Scientist: What is the target, and where does the nanobody sit on it?

Colleague: It is a tail fiber assembly protein from Escherichia coli. The site is mostly helical, with exposed hydrophobic side chains among charged ones. Every structure and outcome here is a computed prediction, not a laboratory measurement.

Scientist: The target sequence is MTTRKGQRQNSLPHHGILEREAWVTDTERQQAEELEVARQQRKERVDQAMKSIDLINLKLRAGRSLTPEETAKLNAVLDYIDELNALDISTEPEISWPETPPEME

The starting nanobody is QVQLVESGGGLVQAGGSLRLSCAASGLTSDYDAMGWFRQAPGKEREFVAAISRRGSTDYADSVKGRFTISRDNSKNTQYLQMNSLKPEDTAVYYCAALARLPGSSLGLEVYWGQGTQVTVSS

Computed backbone of the complex, before any changes:
Amino acid sequence: MTTRKGQRQNSLPHHGILEREAWVTDTERQQAEELEVARQQRKERVDQAMKSIDLINLKLRAGRSLTPEETAKLNAVLDYIDELNALDISTEPEISWPETPPEME
Amino acid sequence: QVQLVESGGGLVQAGGSLRLSCAASGLTSDYDAMGWFRQAPGKEREFVAAISRRGSTDYADSVKGRFTISRDNSKNTQYLQMNSLKPEDTAVYYCAALARLPGSSLGLEVYWGQGTQVTVSS
Repeated sequence: MTTRKGQRQNSLPHHGILEREAWVTDTERQQAEELEVARQQRKERVDQAMKSIDLINLKLRAGRSLTPEETAKLNAVLDYIDELNALDISTEPEISWPETPPEME
Repeated sequence: QVQLVESGGGLVQAGGSLRLSCAASGLTSDYDAMGWFRQAPGKEREFVAAISRRGSTDYADSVKGRFTISRDNSKNTQYLQMNSLKPEDTAVYYCAALARLPGSSLGLEVYWGQGTQVTVSS
């Protein structure tokens, strides 16, 4: 009736080269999956922010001076992107994503 | 090779209409925003209108209510409908397109057409 305590047949040397590549602890696998989700979420937020200023970018690169309103929007969106890229997503179990600025709509 | 091909310019009487087209081509082109700029003799090039891939638009104050920009994303083509034309709209009109470099969300380039003459006679 007594089950083995996850002992000793489970501790056989499964650490051979072939078997080691197949083994990742549940905690390590979960952490890797969470990091990949977080990287994708950051990428999506940055992409949305960049798209929100596409018209301003066209005008700016075409040599037009921006209005004060356009400059304020550009700066707010660039600050938000800087905040996103500064997050330490590798060690946090939950990420506090910055609020989108109201200038993005 | 990225190319912008403009058409639809010409001579028109004041109060008339013209429709400009700009077709964009290139194997790797992916235009995020497109627009029109114009340059009259003796003046600096000025913004006329722009449209994003999502359809958001912006217009210079001098053309609001008279010009309408649109785009067909399936053809990578933009259009400028110009109504109630005035002699002061006489200029060379340039198509412009903003595109992202492949694999980069931050790499951007602006591409220009050759320009098309619009002349509005009184």

Numbering runs sequentially along each chain, without an antibody scheme. How do they meet?

Colleague: The binder's A33 and L98 lie against target D54 and L58, its S52 against L55, and its V110 against L58 and R61. Binder D58 and R100 form salt bridges with target K59 and D54, while framework residues F37, R45 and W112 meet target A62. This is our reference, the best design so far, on which each new design is built.

Scientist: What does S52P+D58Y+L98H+V110I do?

Colleague: It is predicted to weaken binding greatly, and no reliable complex emerges. Tyrosine cannot keep the salt bridge to target K59, and histidine puts a polar ring where leucine meets target L58. Either could matter, but the mutations cannot be separated.

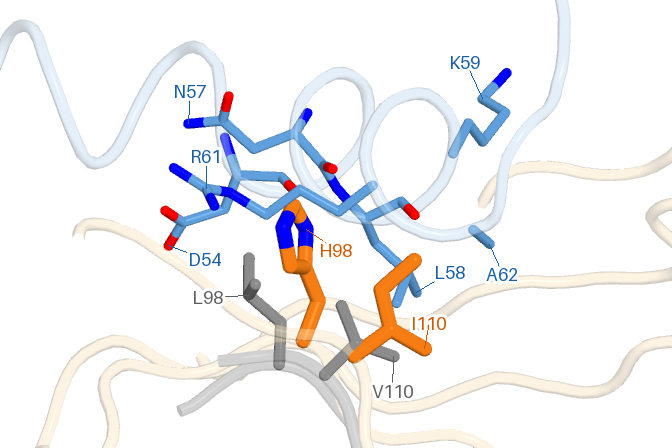
L98H and V110I overlaid on the reference pose near target D54, N57, L58 and R61, with old side chains gray, new ones orange and target residues blue. These views use one predicted model apiece and draw its polar contacts as dashes; the discussion ignores those that don't recur across predictions.

Scientist: And I51M+T57R+D58G+V110A, mostly in CDR2?

Colleague: That underperforms badly in silico, with no dependable placement. Binder I51 and T57 only graze target L55. Glycine gives up the charge pairing with K59, and alanine offers less surface to L58 and R61, so lost contacts are a plausible cause.

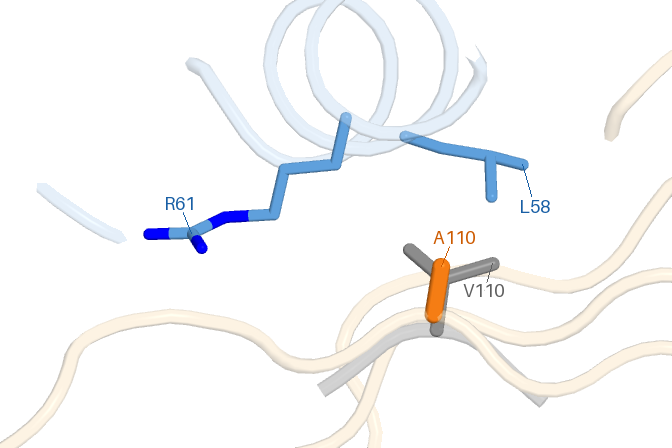
V110A overlaid on the reference pose beside target L58 and R61.

Scientist: How about S52F+R54S+L108F?

Colleague: It is expected to hurt severely, and the binder's position becomes uncertain. Binder R54 hardly reaches the target, whereas S52 rests on target L55, and L108 on N57 and R61. A bulky ring replacing serine might crowd L55, though nothing here isolates that.

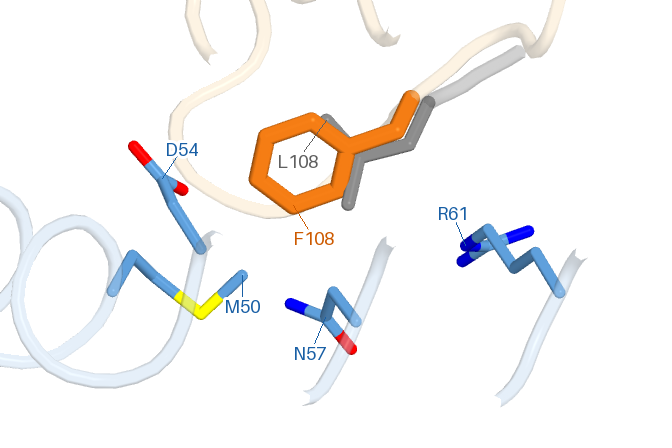
L108F overlaid on the reference pose near target M50, N57 and R61.

Scientist: What happens with D32L+L98G+L101I+L106G?

Colleague: Predicted binding diminishes sharply, leaving no trustworthy complex. The design removes an acid near target D54, but also strips away the leucines that cover target L58 and M50. Glycines may loosen CDR3 too. Binder L101 has no lasting contact to lose.

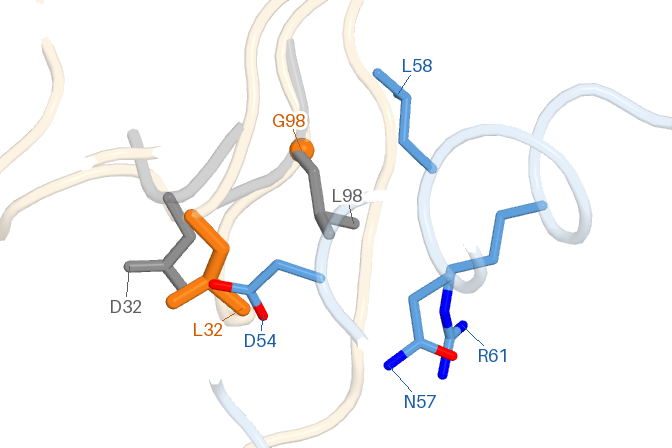
L98G and D32L overlaid on the reference pose near target D54, N57 and L58.

Scientist: What about D32R+L106T+V110L?

Colleague: This is predicted to boost binding greatly and becomes the reference. In CDR1, binder D32 sits close to target D54, acid against acid, while arginine lies against D54 and forms a salt bridge. L110 touches target R61 and A62, and binder F37 picks up L58. T106 lets go of target M50, and binder L98 and L108 lose packing on D54 and R61, respectively. Turning repulsion into attraction is an appealing explanation, but the credit belongs to the set.

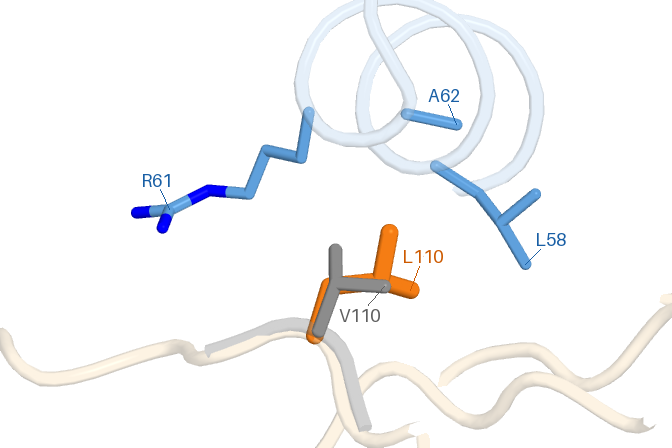
V110L beside target L58, R61 and A62.

Scientist: From that reference, what does A50W do in CDR2?

Colleague: It is expected to hurt badly, with no credible arrangement of the chains. The alanine just brushes target L55 and L58. I infer that such light contact doesn't mean there is room for tryptophan.

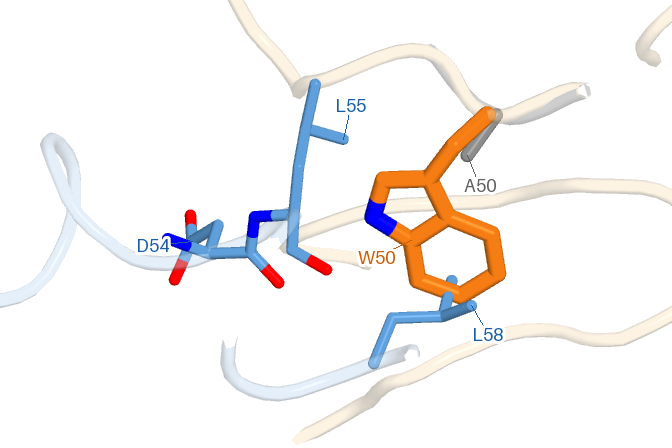
A50W overlaid on the reference pose near target D54, L55 and L58.

Scientist: And S52I alone?

Colleague: It underperforms by a wide margin in silico, and the docking is unresolved. Isoleucine might seem a natural partner for target L55, but serine already touches it. A larger, branched side chain probably crowds that spot or disturbs CDR2.

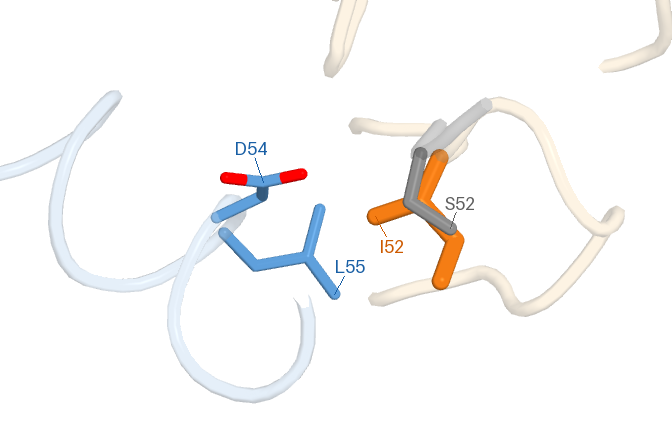
S52I near target D54 and L55.

Scientist: What about L108F by itself, in CDR3?

Colleague: Predicted binding is essentially unchanged, so the reference stays. The ring adds packing against target M50 and R61 and keeps the backbone hydrogen bond to R61. Binder R32 and R100 also gain salt bridges to target D47. Extra contacts don't necessarily improve a design.

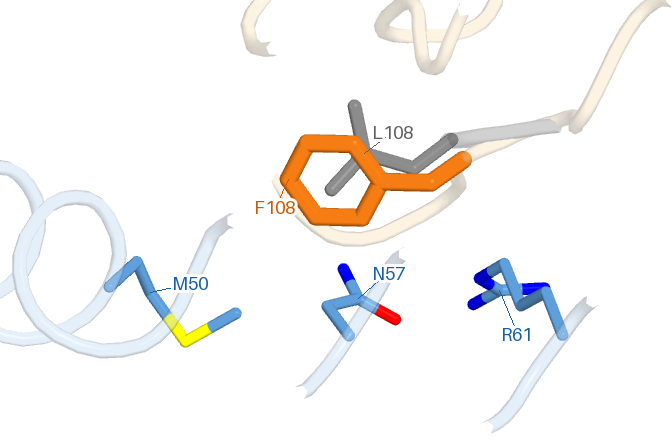
L108F beside target M50, N57 and R61.

Scientist: How does A33M fare in CDR1?

Colleague: It is predicted to weaken binding drastically, and no convincing complex forms. Alanine fits against target D54 and L58 in the middle of the site. Methionine's longer chain likely has nowhere to go.

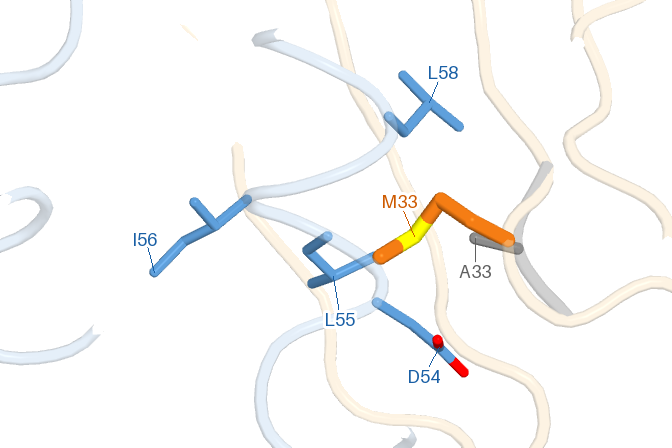
A33M overlaid on the reference pose near target D54, L55 and L58.

Scientist: And R32K+A33G+S52F+L108I?

Colleague: This underperforms heavily in silico, without a settled binding mode. Lysine keeps the charge facing target D54, but glycine removes the methyl group against L58, and phenylalanine adds bulk at L55. That fits the suspected crowding at binder position 52, though any of the mutations could contribute.

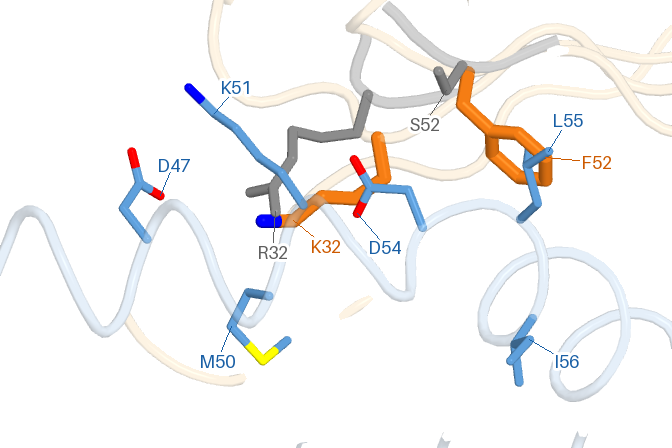
R32K and S52F overlaid on the reference pose near target K51, D54 and L55.

Scientist: What does L110Y do in CDR3?

Colleague: It is predicted to diminish binding steeply, and the binder can't be placed with confidence. Leucine nestles against target R61 and A62. A long, rigid ring tipped with a hydroxyl may fit poorly there.

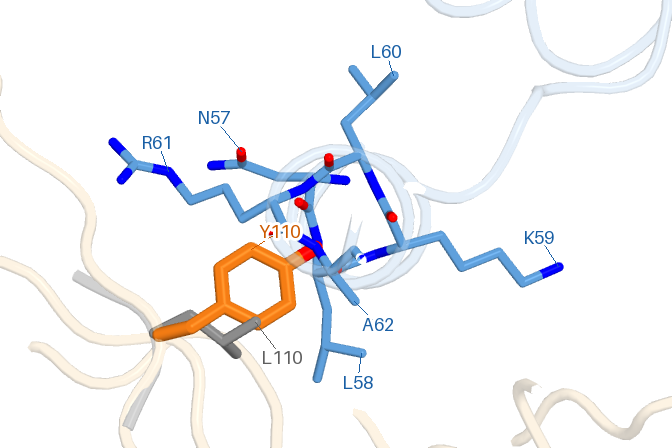
L110Y overlaid on the reference pose near target L58, R61 and A62.

Scientist: How about the charge reversal R54E in CDR2?

Colleague: It outperforms the reference in silico and replaces it. The arginine only skims target Q48. The glutamate lies near target D54, a like charge, and binder R32 gains contact with target K51. Those contacts don't clearly explain the gain.

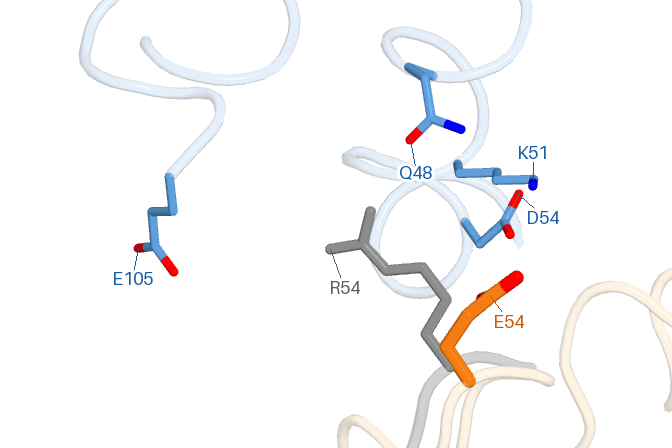
R54E near target Q48, K51 and D54.

Scientist: With E54 carried forward, what about A50G+T57P+L98Q+L110Y?

Colleague: It is expected to hurt a great deal. Binder G50 still grazes target L55, while P57 loses touch. Q98 trades leucine's contacts with target N57 and L58 for a hydrogen bond to the D54 backbone, and Y110 moves off A62 toward N57 and L58. Binder A33 slides from L58 to L55, S52 leaves L55, and R45 loses its hydrogen bond to A62. The new polar contact apparently can't make up for the disturbed packing.

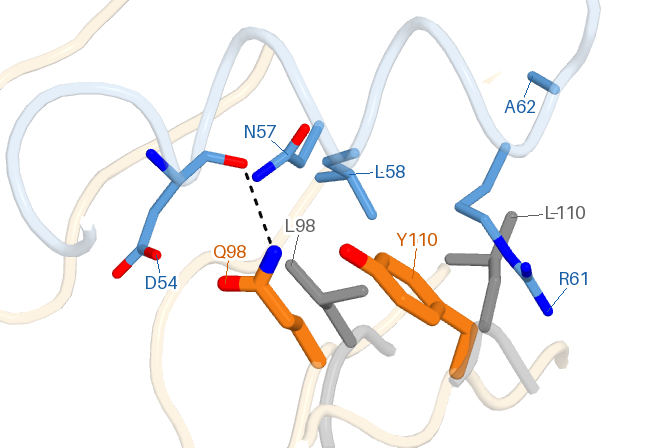
L98Q and L110Y near target D54, N57, L58, R61 and A62.

Scientist: And R32H alone?

Colleague: That is predicted to weaken binding. Histidine still touches target D54 and hydrogen-bonds to it, but the salt bridge and the contact with K51 disappear, as does binder F37's contact with L58. Histidine is shorter and mostly uncharged, which suggests that arginine's charge and reach matter.

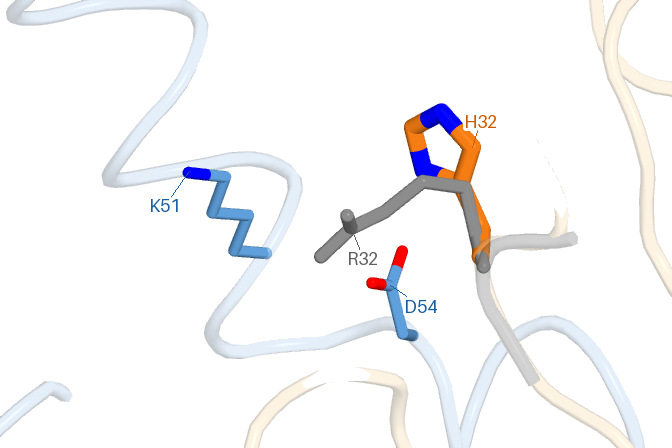
R32H beside target K51 and D54.

Scientist: What comes of A33E+S52N+S56R+L110T?

Colleague: It underperforms severely in silico, with no clear docking. Glutamate would put bulk and negative charge beside target D54, asparagine enlarges the residue against L55, and threonine offers R61 and A62 less hydrophobic surface. Binder S56 is only marginally in contact. No single cause can be assigned.

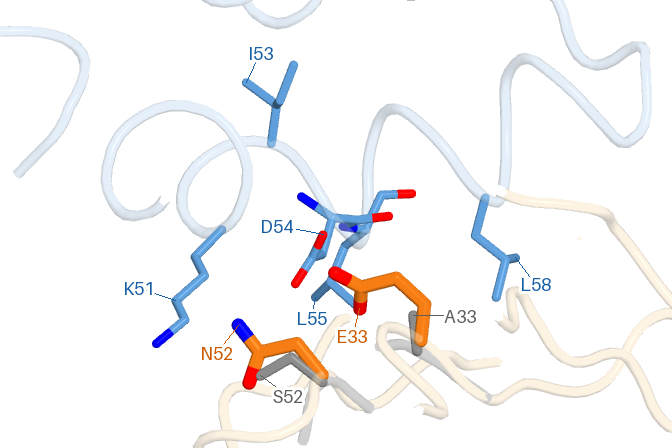
A33E and S52N overlaid on the reference pose near target D54, L55 and L58.

Scientist: And R32V+S56R+L98P+L108F?

Colleague: Predicted binding diminishes greatly. The binder shifts on the target, and V32 scarcely reaches target D54. Binder R56 takes over the salt bridge but sits near the like-charged target K73, and R53 adds a backbone hydrogen bond to D54. P98 keeps target L58 but loses N57, F108 and T106 reach M50, and binder R45 releases A62. Pairing with D54 from elsewhere does not seem to be enough.

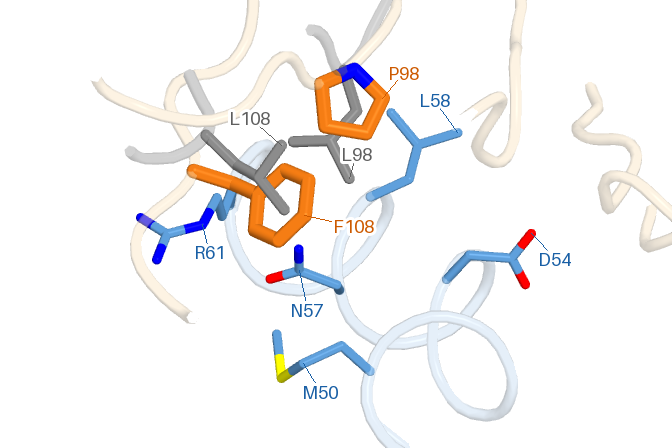
L108F and L98P near target M50, N57, L58 and R61.

Scientist: What about S29G+A99R+S105L+L108F?

Colleague: This is predicted to strengthen binding and becomes the reference. Binder positions 29 and 99 make no lasting target contact before or after. Neither does S105, but L105 lies across target K43, V46 and D47, extending the interface along the helix. F108 rests on target M50 and R61, T106 reaches M50, and R100 pairs with D47, though near the positive K51. Hydrogen bonds from binder positions 108 and 45 are lost, along with F37's contact with L58. Since L108F alone is neutral on an earlier reference, L105 is a plausible contributor, but it is never isolated.

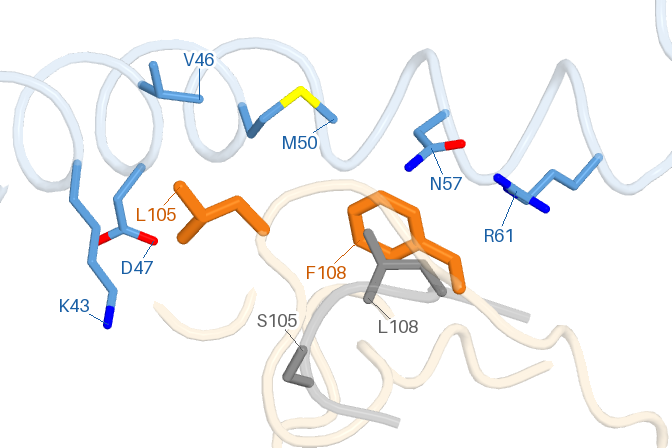
L108F and S105L near target K43, V46, D47, M50 and R61.

Scientist: Which design is best overall?

Colleague: That one, which far outperforms the start in silico and has a confidently predicted interface. It carries S29G+D32R+R54E+A99R+S105L+L106T+L108F+V110L.

Its sequence is QVQLVESGGGLVQAGGSLRLSCAASGLTGDYRAMGWFRQAPGKEREFVAAISREGSTDYADSVKGRFTISRDNSKNTQYLQMNSLKPEDTAVYYCAALRRLPGSLTGFELYWGQGTQVTVSS

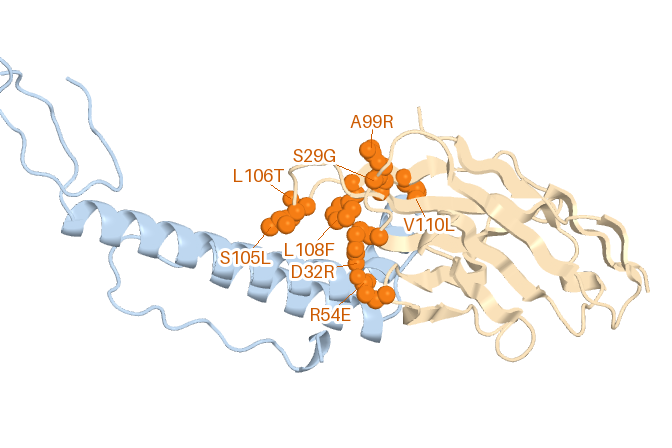
The final complex, with the target pale blue, the binder pale orange and side chains that differ from the start shown as orange spheres.

Scientist: So what does this target want from a binder?

Colleague: The predictions favor small residues at binder positions 33, 50 and 52, facing target D54, L55 and L58, and arginine at 32 to pair with D54. Around them, they favor a hydrophobic CDR3 surface: L98 on target N57 and L58, L110 on R61 and A62, and probably L105 on the V46 patch. Position 108 accepts leucine or phenylalanine. Glutamate is preferred to arginine at binder 54, for unclear reasons.

The best design also keeps binder D58 and R100 paired with target K59 and D47, and framework F37, F47 and W112 against target K59 and A62, although none is tested alone. The predictions argue against bulk at binder 33, 50 or 52, tyrosine at 110 and histidine at 32. Replacing L98 or D58 also looks risky, though that evidence comes only from combined mutations.